# Mutating a nanobody against a bacterial response regulator

Target, a bacterial response regulator containing CheY-like receiver and winged-helix DNA-binding domains: MTYTIALVEDDEALRNNYAQALIRDGYQVNSYDSRAEASSAFASKLPDLAILDVMLHDEMEGGFELCRELRNLSPTLPIIFLTARNSDLDRVSGLRLGAWDYLTKDTTTLDFLPVRISALFKMLEAIAGTATRRDETVVVHGSLRIEEERKQIYWKDKQISLTLTEFWILTALVRRPGHVKSHDQLMAAANVVVTNNAIAAHVRRIREKFRETDPEFDAISAEYGMGYRWIER

Starting nanobody, numbered sequentially rather than by an antibody scheme: EVQLVESGGGLVQPGGSLTLSCAASGFTFDLYDMAWYRQAPGKKRELVAGIEVLGDTVYMDSVKGRFTISRDNAKNSVYLQMNSLRAEDTAVYYCAAGLDLVELDYKYWGQGTLVTVSS

The two are predicted to dock like this:
């Protein structure tokens, strides 16, 4: 199965370098130099993963707007920012919009990105093969119900729409309730391109989604200096 | 310019109460987790209480049931209600802000406000 990656980057040299590295690893790459071009293509067909620059020509937040558009079309599509903008506000904003990770160009090598993406797709492929061949595996922890093959989460019988990264973080927490998981352990469980404070932003987003259904949701406990744990109530 | 300005410190008798306030400016307050730390003379600075963006709280054991942290995002402020004060609560109290307090990653600190609990 050949995965399609959308790469939205206005710098021709960088766009070609990233695209060639990904093509060498066996991906189909659809490259776009503007938000308008990418947006038009996404209306016709979604990629399997999107890599977005934040600043696109004279649109200072073009990549953020494109991320919003993609999330309206697919709540689970893996979206990664790869950009020169590295402020705390930009990073938090990108992750809050539902991006999987926020990478800066000065810390991301041409060889690193394809390896991380390959690991993600191999995991998704293995899970998809498992789901098509088995009876539904249902795990229940109090008010939480997980349909593992369908990657569906229910809280008090209401569906919670998580991204794939959020699903992996949640399932890592609930696998051993009461056990503290560090940021490093959660990043490894998510098996994704994740840097710095991405785990905190994902946990915050998970809490927000549960609290849309249950404003008193408190099952994810922070242990300052150590990590997070799931507390059954 | 980022500022965290603490107020409400002072002299209080054992068993008394104080409310500390921290006014924040120069950053997008509702994206940050907030905490109160304290430092007594000759001791290390220690976490007193934390409150995350969505309202989740943490307290050190010795202040649980006596202290309450709260935040008001509309006023860019965080508060520490301190009840049943003891002599060992005497310290300079600092307001801190970070994007990930679980990793103890503090971006900004205030200058502190002195609390003295004495007869």
């Amino acid at each position: 199965m050949t995965y399609t990656i959308a790469l939205v980057e206005d710098d021709e040299a960088l766009r070609n370098n990233y695209a060639q590295a990904l093509i060498r690893d066996g991906y189909q790459v659809n490259s776009y130099d503007s938000r308008a071009e990418a947006s038009s293509a996404f209306a016709s067909k979604l990629p399997d993963l999107a890599i977005l620059d934040v600043m696109l020509h004279d649109e200072m937040e073009g990549g953020f707007e494109l991320c919003r558009e993609l999330r309206n079309l697919s709540p689970t599509l893996p979206i990664i920012f790869l950009t020169a903008r590295n402020s705390d506000l930009d990073r938090v904003s990108g992750l809050r919009l539902g991006a999987w990770d926020y990478l800066t160009k000065d810390t991301t090598t041409l060889d690193f990105l394809p390896v991380r993406i390959s690991a993600l797709f191999k995991m998704l492929e293995a899970i998809a093969g498992t789901a098509t061949r088995r009876d539904e595996t249902v795990v229940v922890h109090g008010s939480l119900r997980i349909e593992e093959e369908r990657k569906q989460i229910y809280w008090k019988d209401k569906q919670i729409s998580l991204t794939l990264t959020e699903f992996w973080i949640l399932t890592a927490l609930v696998r051993r309730p009461g056990h503290v998981k560090s940021h490093d352990q959660l990043m490894a469980a998510a098996n994704v391109v994740v840097t710095n404070n991405a785990i905190a932003a994902h946990v915050r987003r998970i809490r927000e989604k549960f609290r849309e259904t249950d404003p008193e949701f408190d099952a994810i406990s922070a242990e300052y200096g150590m990590g997070y744990r799931w507390i059954e109530r | 310019e980022v500022q965290l300005v603490e107020s409400g410190g002072g002299l209080v008798q054992p068993g008394g109460s104080l409310t500390l306030s921290c006014a924040a400016s120069g950053f997008t307050f509702d994206l940050y987790d907030m905490a109160w730390y304290r430092q007594a003379p000759g001791k290390k600075r220690e976490l007193v209480a934390g409150i995350e963006v969505l309202g989740d709280t943490v307290y050190m054991d010795s202040v649980k049931g006596r202290f309450t942290i709260s935040r008001d995002n509309a006023k860019n402020s965080v508060y520490l209600q301190m009840n049943s004060l003891r002599a060992e609560d005497t310290a300079v109290y600092y307001c801190a802000a970070g994007l990930d307090l679980v990793e103890l990653d503090y971006k900004y600190w205030g200058q502190g406000t002195l609390v003295t609990v004495s007869s």

All structures and effects on binding described here were predicted by a model, and none was measured in a laboratory.

Step 1. Binder leucine 54, in CDR2, was mutated to lysine, and predicted binding deteriorated sharply. The leucine had rested against target Arg204 and Glu208, whereas the mutant could not be placed reliably on the target. Lysine may have been a poor substitute for that nonpolar packing, particularly beside an arginine. The starting design remained the template, the best design so far and the basis for further mutation.

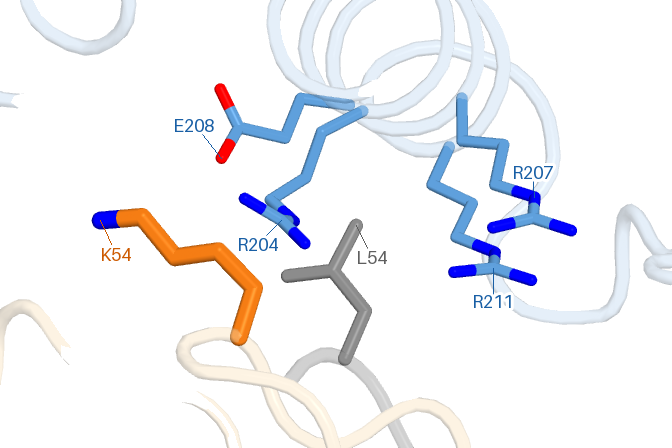
Leucine 54 to lysine near target Arg204, Arg207, Glu208 and Arg211, with the old side chain gray, the new one orange and target residues blue. Dashes in these pictures mark polar contacts in a single prediction; the text goes by what most predictions agree on, which may be fewer bonds.

Step 2. Binder aspartate 105, in CDR3, was mutated to phenylalanine, giving, by the model's reckoning, a far weaker binder than the template. The aspartate had only grazed target Asn197, yet the mutant yielded no dependable complex. So slight a contact did not explain the loss, though a bulky, nonpolar ring may have been hard to accommodate there. Aspartate was kept.

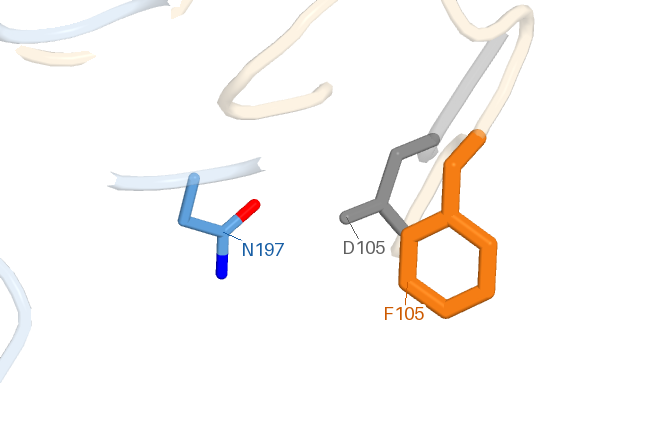
Aspartate 105 to phenylalanine, with target Asn197.

Step 3. Changing binder valine 58 to glycine, in CDR2, gave a variant expected to show stronger binding than the template. Valine had packed against target Tyr224, and glycine instead made a backbone hydrogen bond to it. Binder Gly50 gained another such bond to Tyr224, and binder Asp56 settled against target Arg207. Removing the side chain probably let the tyrosine approach the nanobody's backbone. This variant became the template.

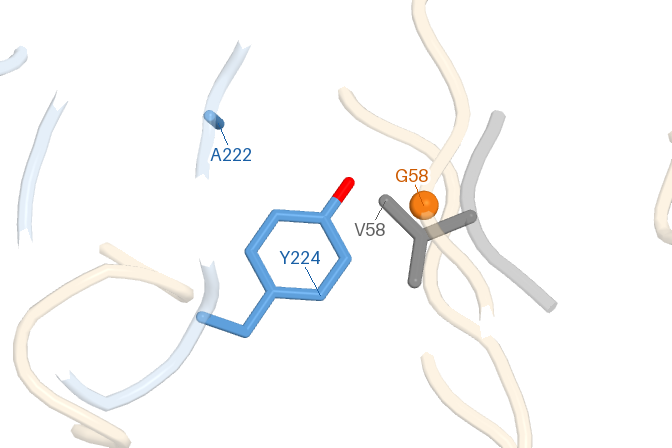
Valine 58 to glycine, with target Ala222 and Tyr224.

Step 4. Once binder leucine 54 was mutated to valine, the nanobody was predicted to bind more loosely. In the template, this CDR2 leucine lay against target Arg204, Arg207 and Glu208. Valine kept the latter two contacts but lost Arg204, which suggested that nonpolar character was not enough without leucine's reach and shape. The mutation was discarded.

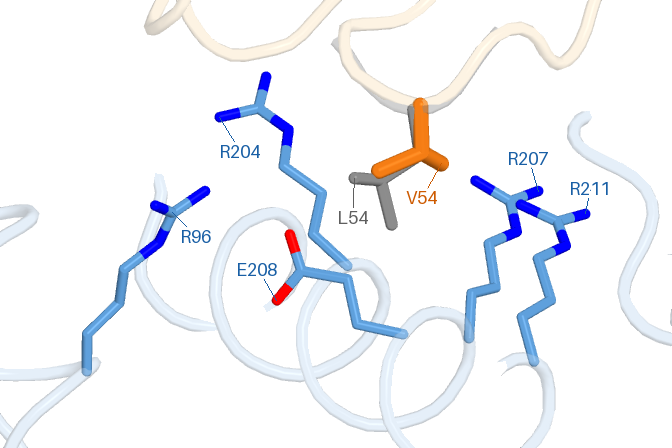
Leucine 54 to valine, with target Arg204, Arg207 and Glu208.

Step 5. Binder leucine 104, in CDR3, was mutated to glycine, and relative to the template the variant was predicted to bind worse. Leucine had covered Tyr224 and Gly225 in a target loop, while glycine made no lasting contact. The loss of nonpolar surface against the tyrosine was the likely cost, and leucine was retained.

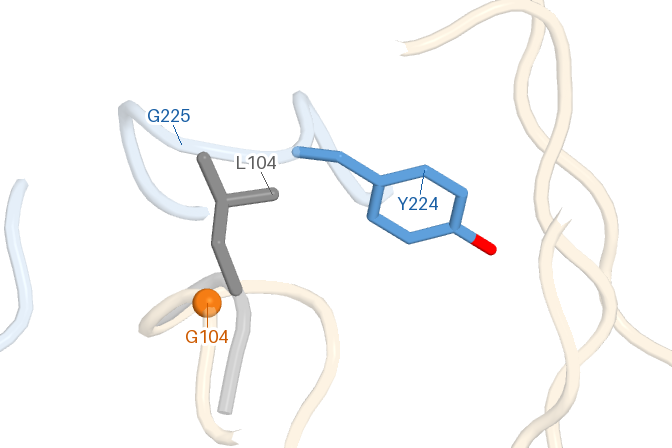
Leucine 104 to glycine, with target Tyr224 and Gly225.

Step 6. After mutation of binder glutamate 103 to glycine, in CDR3, computed binding improved. Glutamate had packed against target His183 and hydrogen-bonded to it, but glycine scarcely reached it. Also lost were binder Gly50's hydrogen bond to target Tyr224, binder Asp56's salt bridge to target Arg207, and binder Val102's contact with target Ala222. The contacts therefore did not explain the gain, although glycine may have eased strain in the loop. The mutation was carried forward.

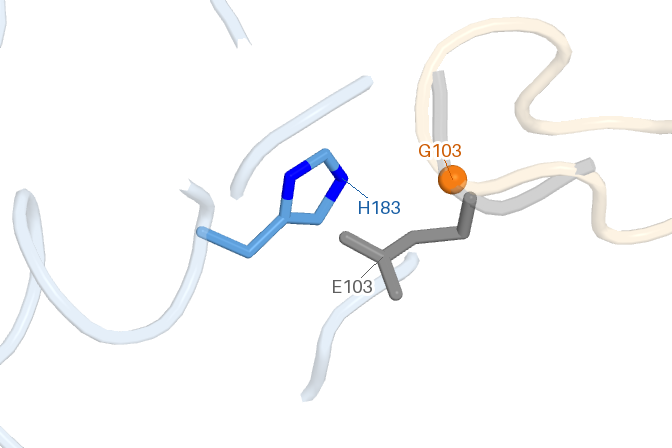
Glutamate 103 to glycine, with target His183.

Step 7. Mutating binder valine 102 to alanine, in CDR3, produced what the model judged a weaker binder than the template. Valine had nestled among target His183, Tyr224, Gly227 and Tyr228, with a backbone-to-backbone hydrogen bond to Gly225. Alanine kept that bond and added one to target Met226, but lost His183 and Tyr224. The extra bond apparently did not repay the lost packing, so valine stayed.

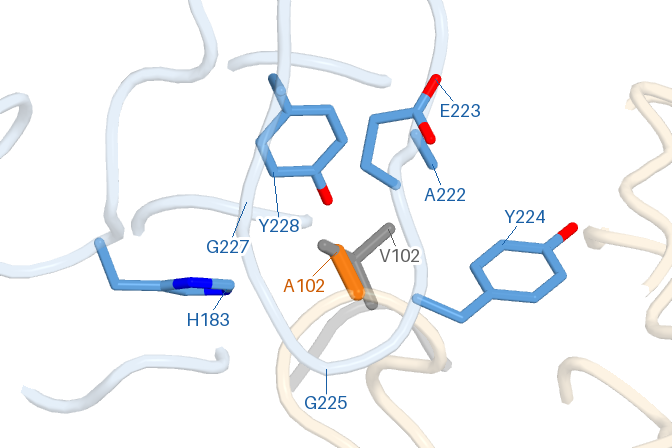
Valine 102 to alanine, with target His183, Tyr224, Gly225, Gly227 and Tyr228.

Step 8. Two mutations in the binder's CDR3, tyrosine 106 to leucine and lysine 107 to aspartate, gave a variant expected to bind more strongly than the template. Position 106 had no persistent target contact before or after, and position 107 gave up a salt bridge to target Asp88. Elsewhere, binder Leu31 gained packing against target Arg96, and binder Val102 regained target Ala222. The benefit may thus have been indirect, and it could not be assigned to either mutation alone. Both entered the template.

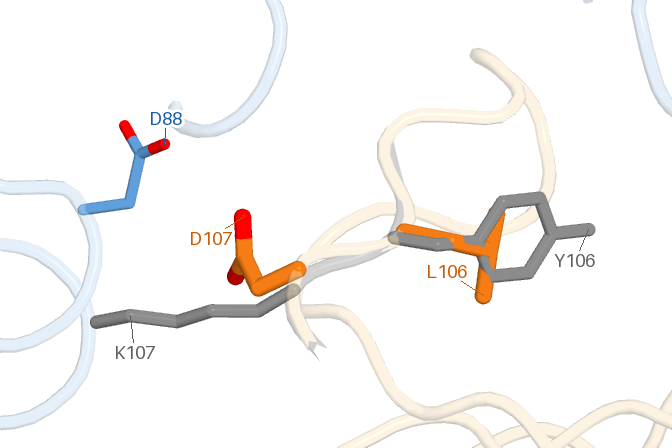
Tyrosine 106 to leucine and lysine 107 to aspartate, with target Asp88.

Step 9. With binder aspartate 105 mutated to asparagine, in CDR3, the nanobody was predicted to bind about as before. Aspartate had hydrogen-bonded to target Asn197 while lying near the like charge of target Asp88. Asparagine only brushed Asn196 and Asn197, so relief from repulsion may have offset the lost bond. Together with step 2, this suggested that modest size or polarity mattered more here than charge. The template was unchanged.

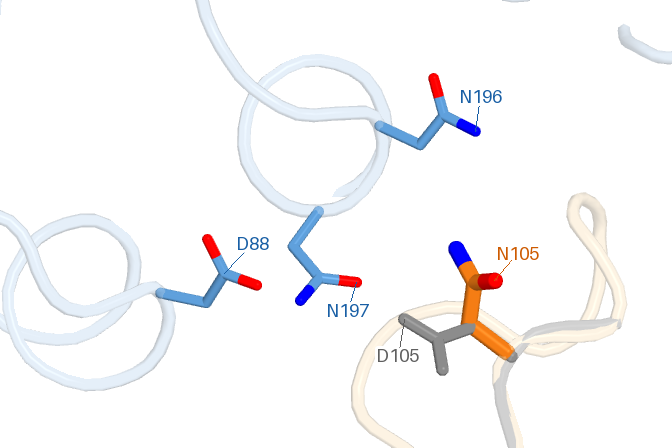
Aspartate 105 to asparagine, with target Asp88, Asn196 and Asn197.

Step 10. Binder leucine 54, in CDR2, was mutated to phenylalanine, and the variant was computed to bind far worse than the template. The ring kept leucine's contacts with target Arg204 and Glu208 and also reached Arg96, but binder Glu52 no longer packed against target Tyr224. The larger side chain may have disturbed its neighbours. With lysine and valine also disfavored, the site appeared to select for leucine's particular size and shape, and leucine remained.

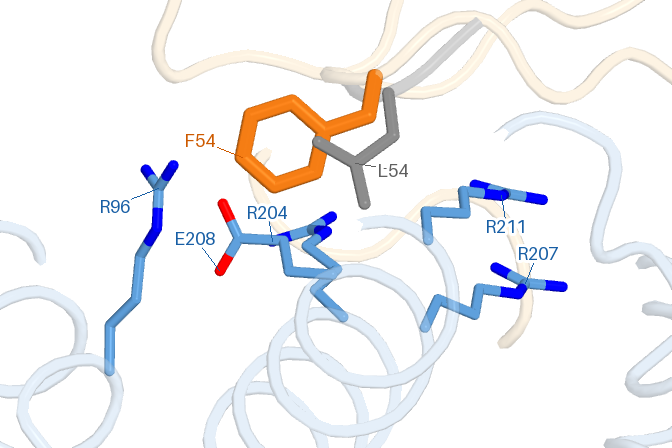
Leucine 54 to phenylalanine, with target Arg96, Arg204 and Glu208.

Step 11. After mutation of binder glutamate 52 to valine, in CDR2, modelled binding deteriorated greatly. Glutamate had formed a salt bridge with target Arg207 and had both hydrogen-bonded to Tyr224 and packed against it. The model found no convincing arrangement for the mutant. Valine's side chain can make neither polar interaction, which probably broke a link to both a helix and a loop of the target. Glutamate was kept.

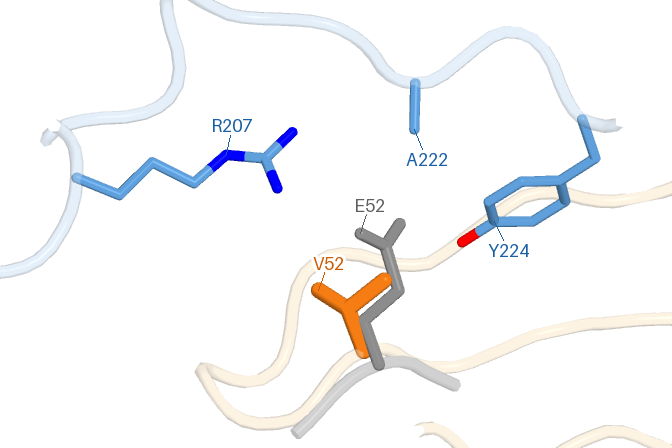
Glutamate 52 to valine, with target Arg207, Ala222 and Tyr224.

Step 12. Changing binder leucine 104 to valine, in CDR3, made a weaker binder than the template in the model's estimation. Where leucine had lain against target Tyr224 and Gly225, valine made only glancing contact with Gly225. As with glycine, the replacement seemed too short to reach the tyrosine, and it was not adopted.

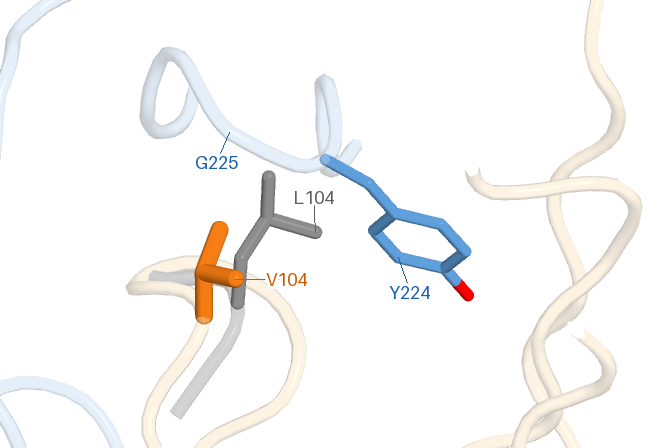
Leucine 104 to valine, with target Tyr224 and Gly225.

Step 13. The binder's CDR3 mutations leucine 99 to tyrosine and leucine 101 to tyrosine were together expected to give much weaker binding than the template. Leu99 had packed against target Asp88 and Leu89, and Leu101 against target Tyr224. The mutant's position on the target was uncertain. Larger, more polar rings may have crowded either site, but their effects could not be separated. Both leucines were retained.

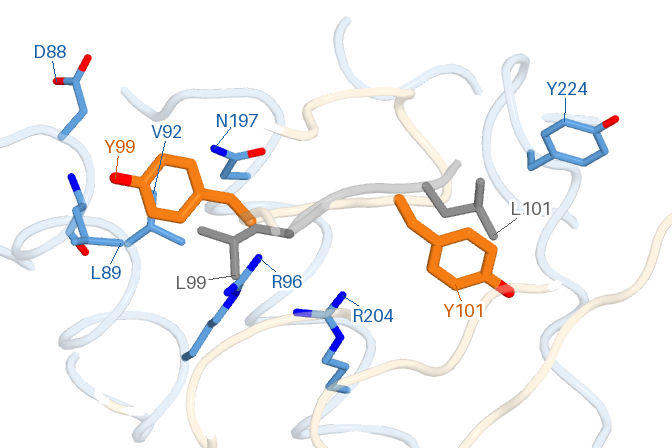
Leucine 99 to tyrosine and leucine 101 to tyrosine, with target Asp88, Leu89 and Tyr224.

Step 14. Once binder valine 53, in CDR2, was mutated to tryptophan, the nanobody was predicted to bind far more loosely. Valine had sat against target Arg204, which also formed a salt bridge with binder Asp33. No reliable complex emerged with tryptophan, perhaps because its indole could not fit beside this closely surrounded arginine. The template kept valine.

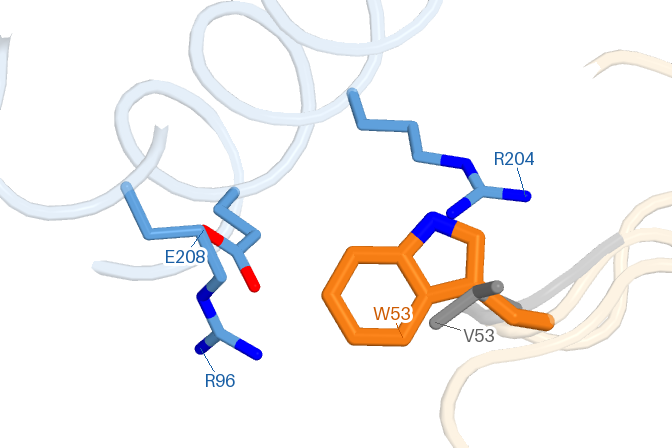
Valine 53 to tryptophan, with target Arg96, Arg204 and Glu208.

Step 15. Binder aspartate 30 to proline, in CDR1, was combined with leucine 104 to isoleucine, in CDR3, and relative to the template the pair was predicted to bind worse. Proline lost aspartate's faint contact with target Arg96, and neighbouring binder Leu31 also left that arginine. Isoleucine preserved the packing against target Tyr224 and Gly225. The contacts hinted at a disturbed CDR1, but a cost from isoleucine's different branching could not be excluded. Neither mutation was kept.

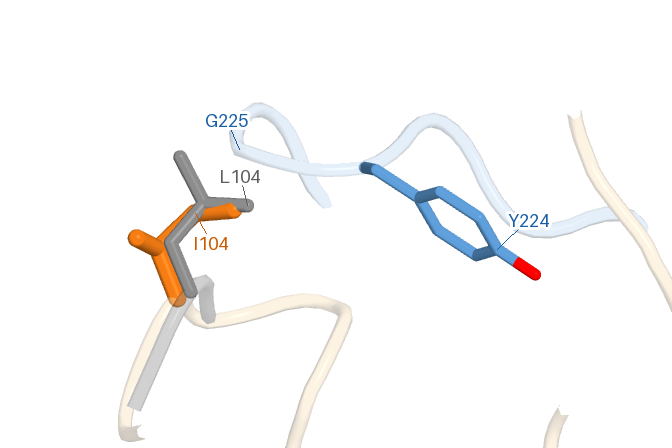
Leucine 104 to isoleucine, with target Tyr224 and Gly225.

Step 16. After mutation of binder aspartate 56 to tryptophan, in CDR2, and aspartate 100 to glutamine, in CDR3, predicted binding deteriorated severely. Asp56 had formed salt bridges with target Arg207 and Arg211. Asp100 had hydrogen-bonded to target His183 and packed against it, Asn197 and Ala200. The mutant could not be positioned with confidence. Lost charge or added bulk at either site could have been responsible, and both aspartates stayed.

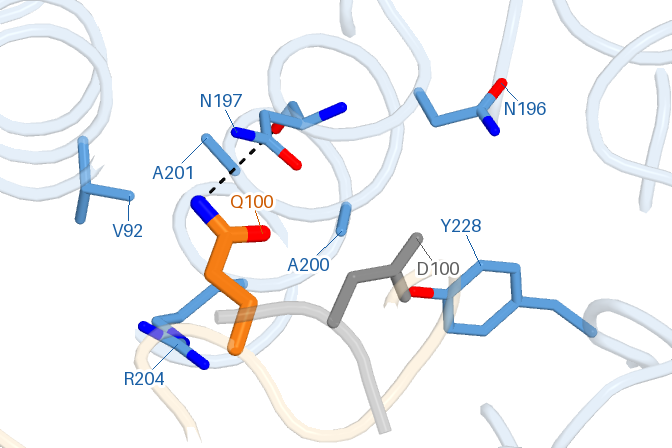
Aspartate 100 to glutamine, with target Asn197, Ala200 and Arg204.

The best design was the template from step 8, carrying valine 58 to glycine, glutamate 103 to glycine, tyrosine 106 to leucine and lysine 107 to aspartate. It was predicted to bind far better than the starting nanobody, with moderate confidence in the modelled interface.

Final sequence: EVQLVESGGGLVQPGGSLTLSCAASGFTFDLYDMAWYRQAPGKKRELVAGIEVLGDTGYMDSVKGRFTISRDNAKNSVYLQMNSLRAEDTAVYYCAAGLDLVGLDLDYWGQGTLVTVSS

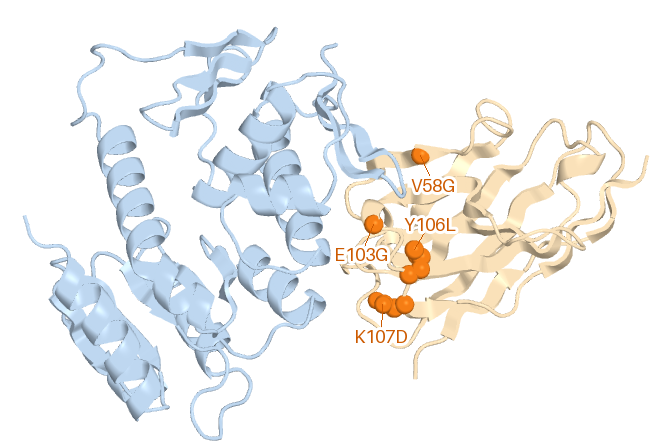
The final complex, with the target pale blue, the binder pale orange and the side chains that differ from the start as orange spheres.

The predictions favored a binder that met the target's helical arginines with acidic side chains: Asp33 for target Arg204, Glu52 for Arg207, and Asp56 for Arg207 and Arg211. Of these, only Glu52 was tested alone. Beside them, the model preferred closely fitting aliphatic residues, valine at binder position 53 and leucine at 54.

Around target Tyr224, the favored binder offered nonpolar packing from Leu47, Leu101, Val102 and Leu104, and backbone hydrogen bonds from Gly50 and Gly58. Binder Asp100 engaged target His183, and binder Leu99 lay against target Asp88 and Leu89. Glycine at 103 and the Leu106 and Asp107 pair were preferred despite giving up direct contacts, while position 105 accepted either aspartate or asparagine.

The predictions disfavored aromatic bulk at binder positions 53, 54 and 105, lysine at 54, valine at 52, and shorter side chains at 54, 102 and 104. The changes at 99 and 101, at 30 and 104, and at 56 and 100 were disfavored as pairs.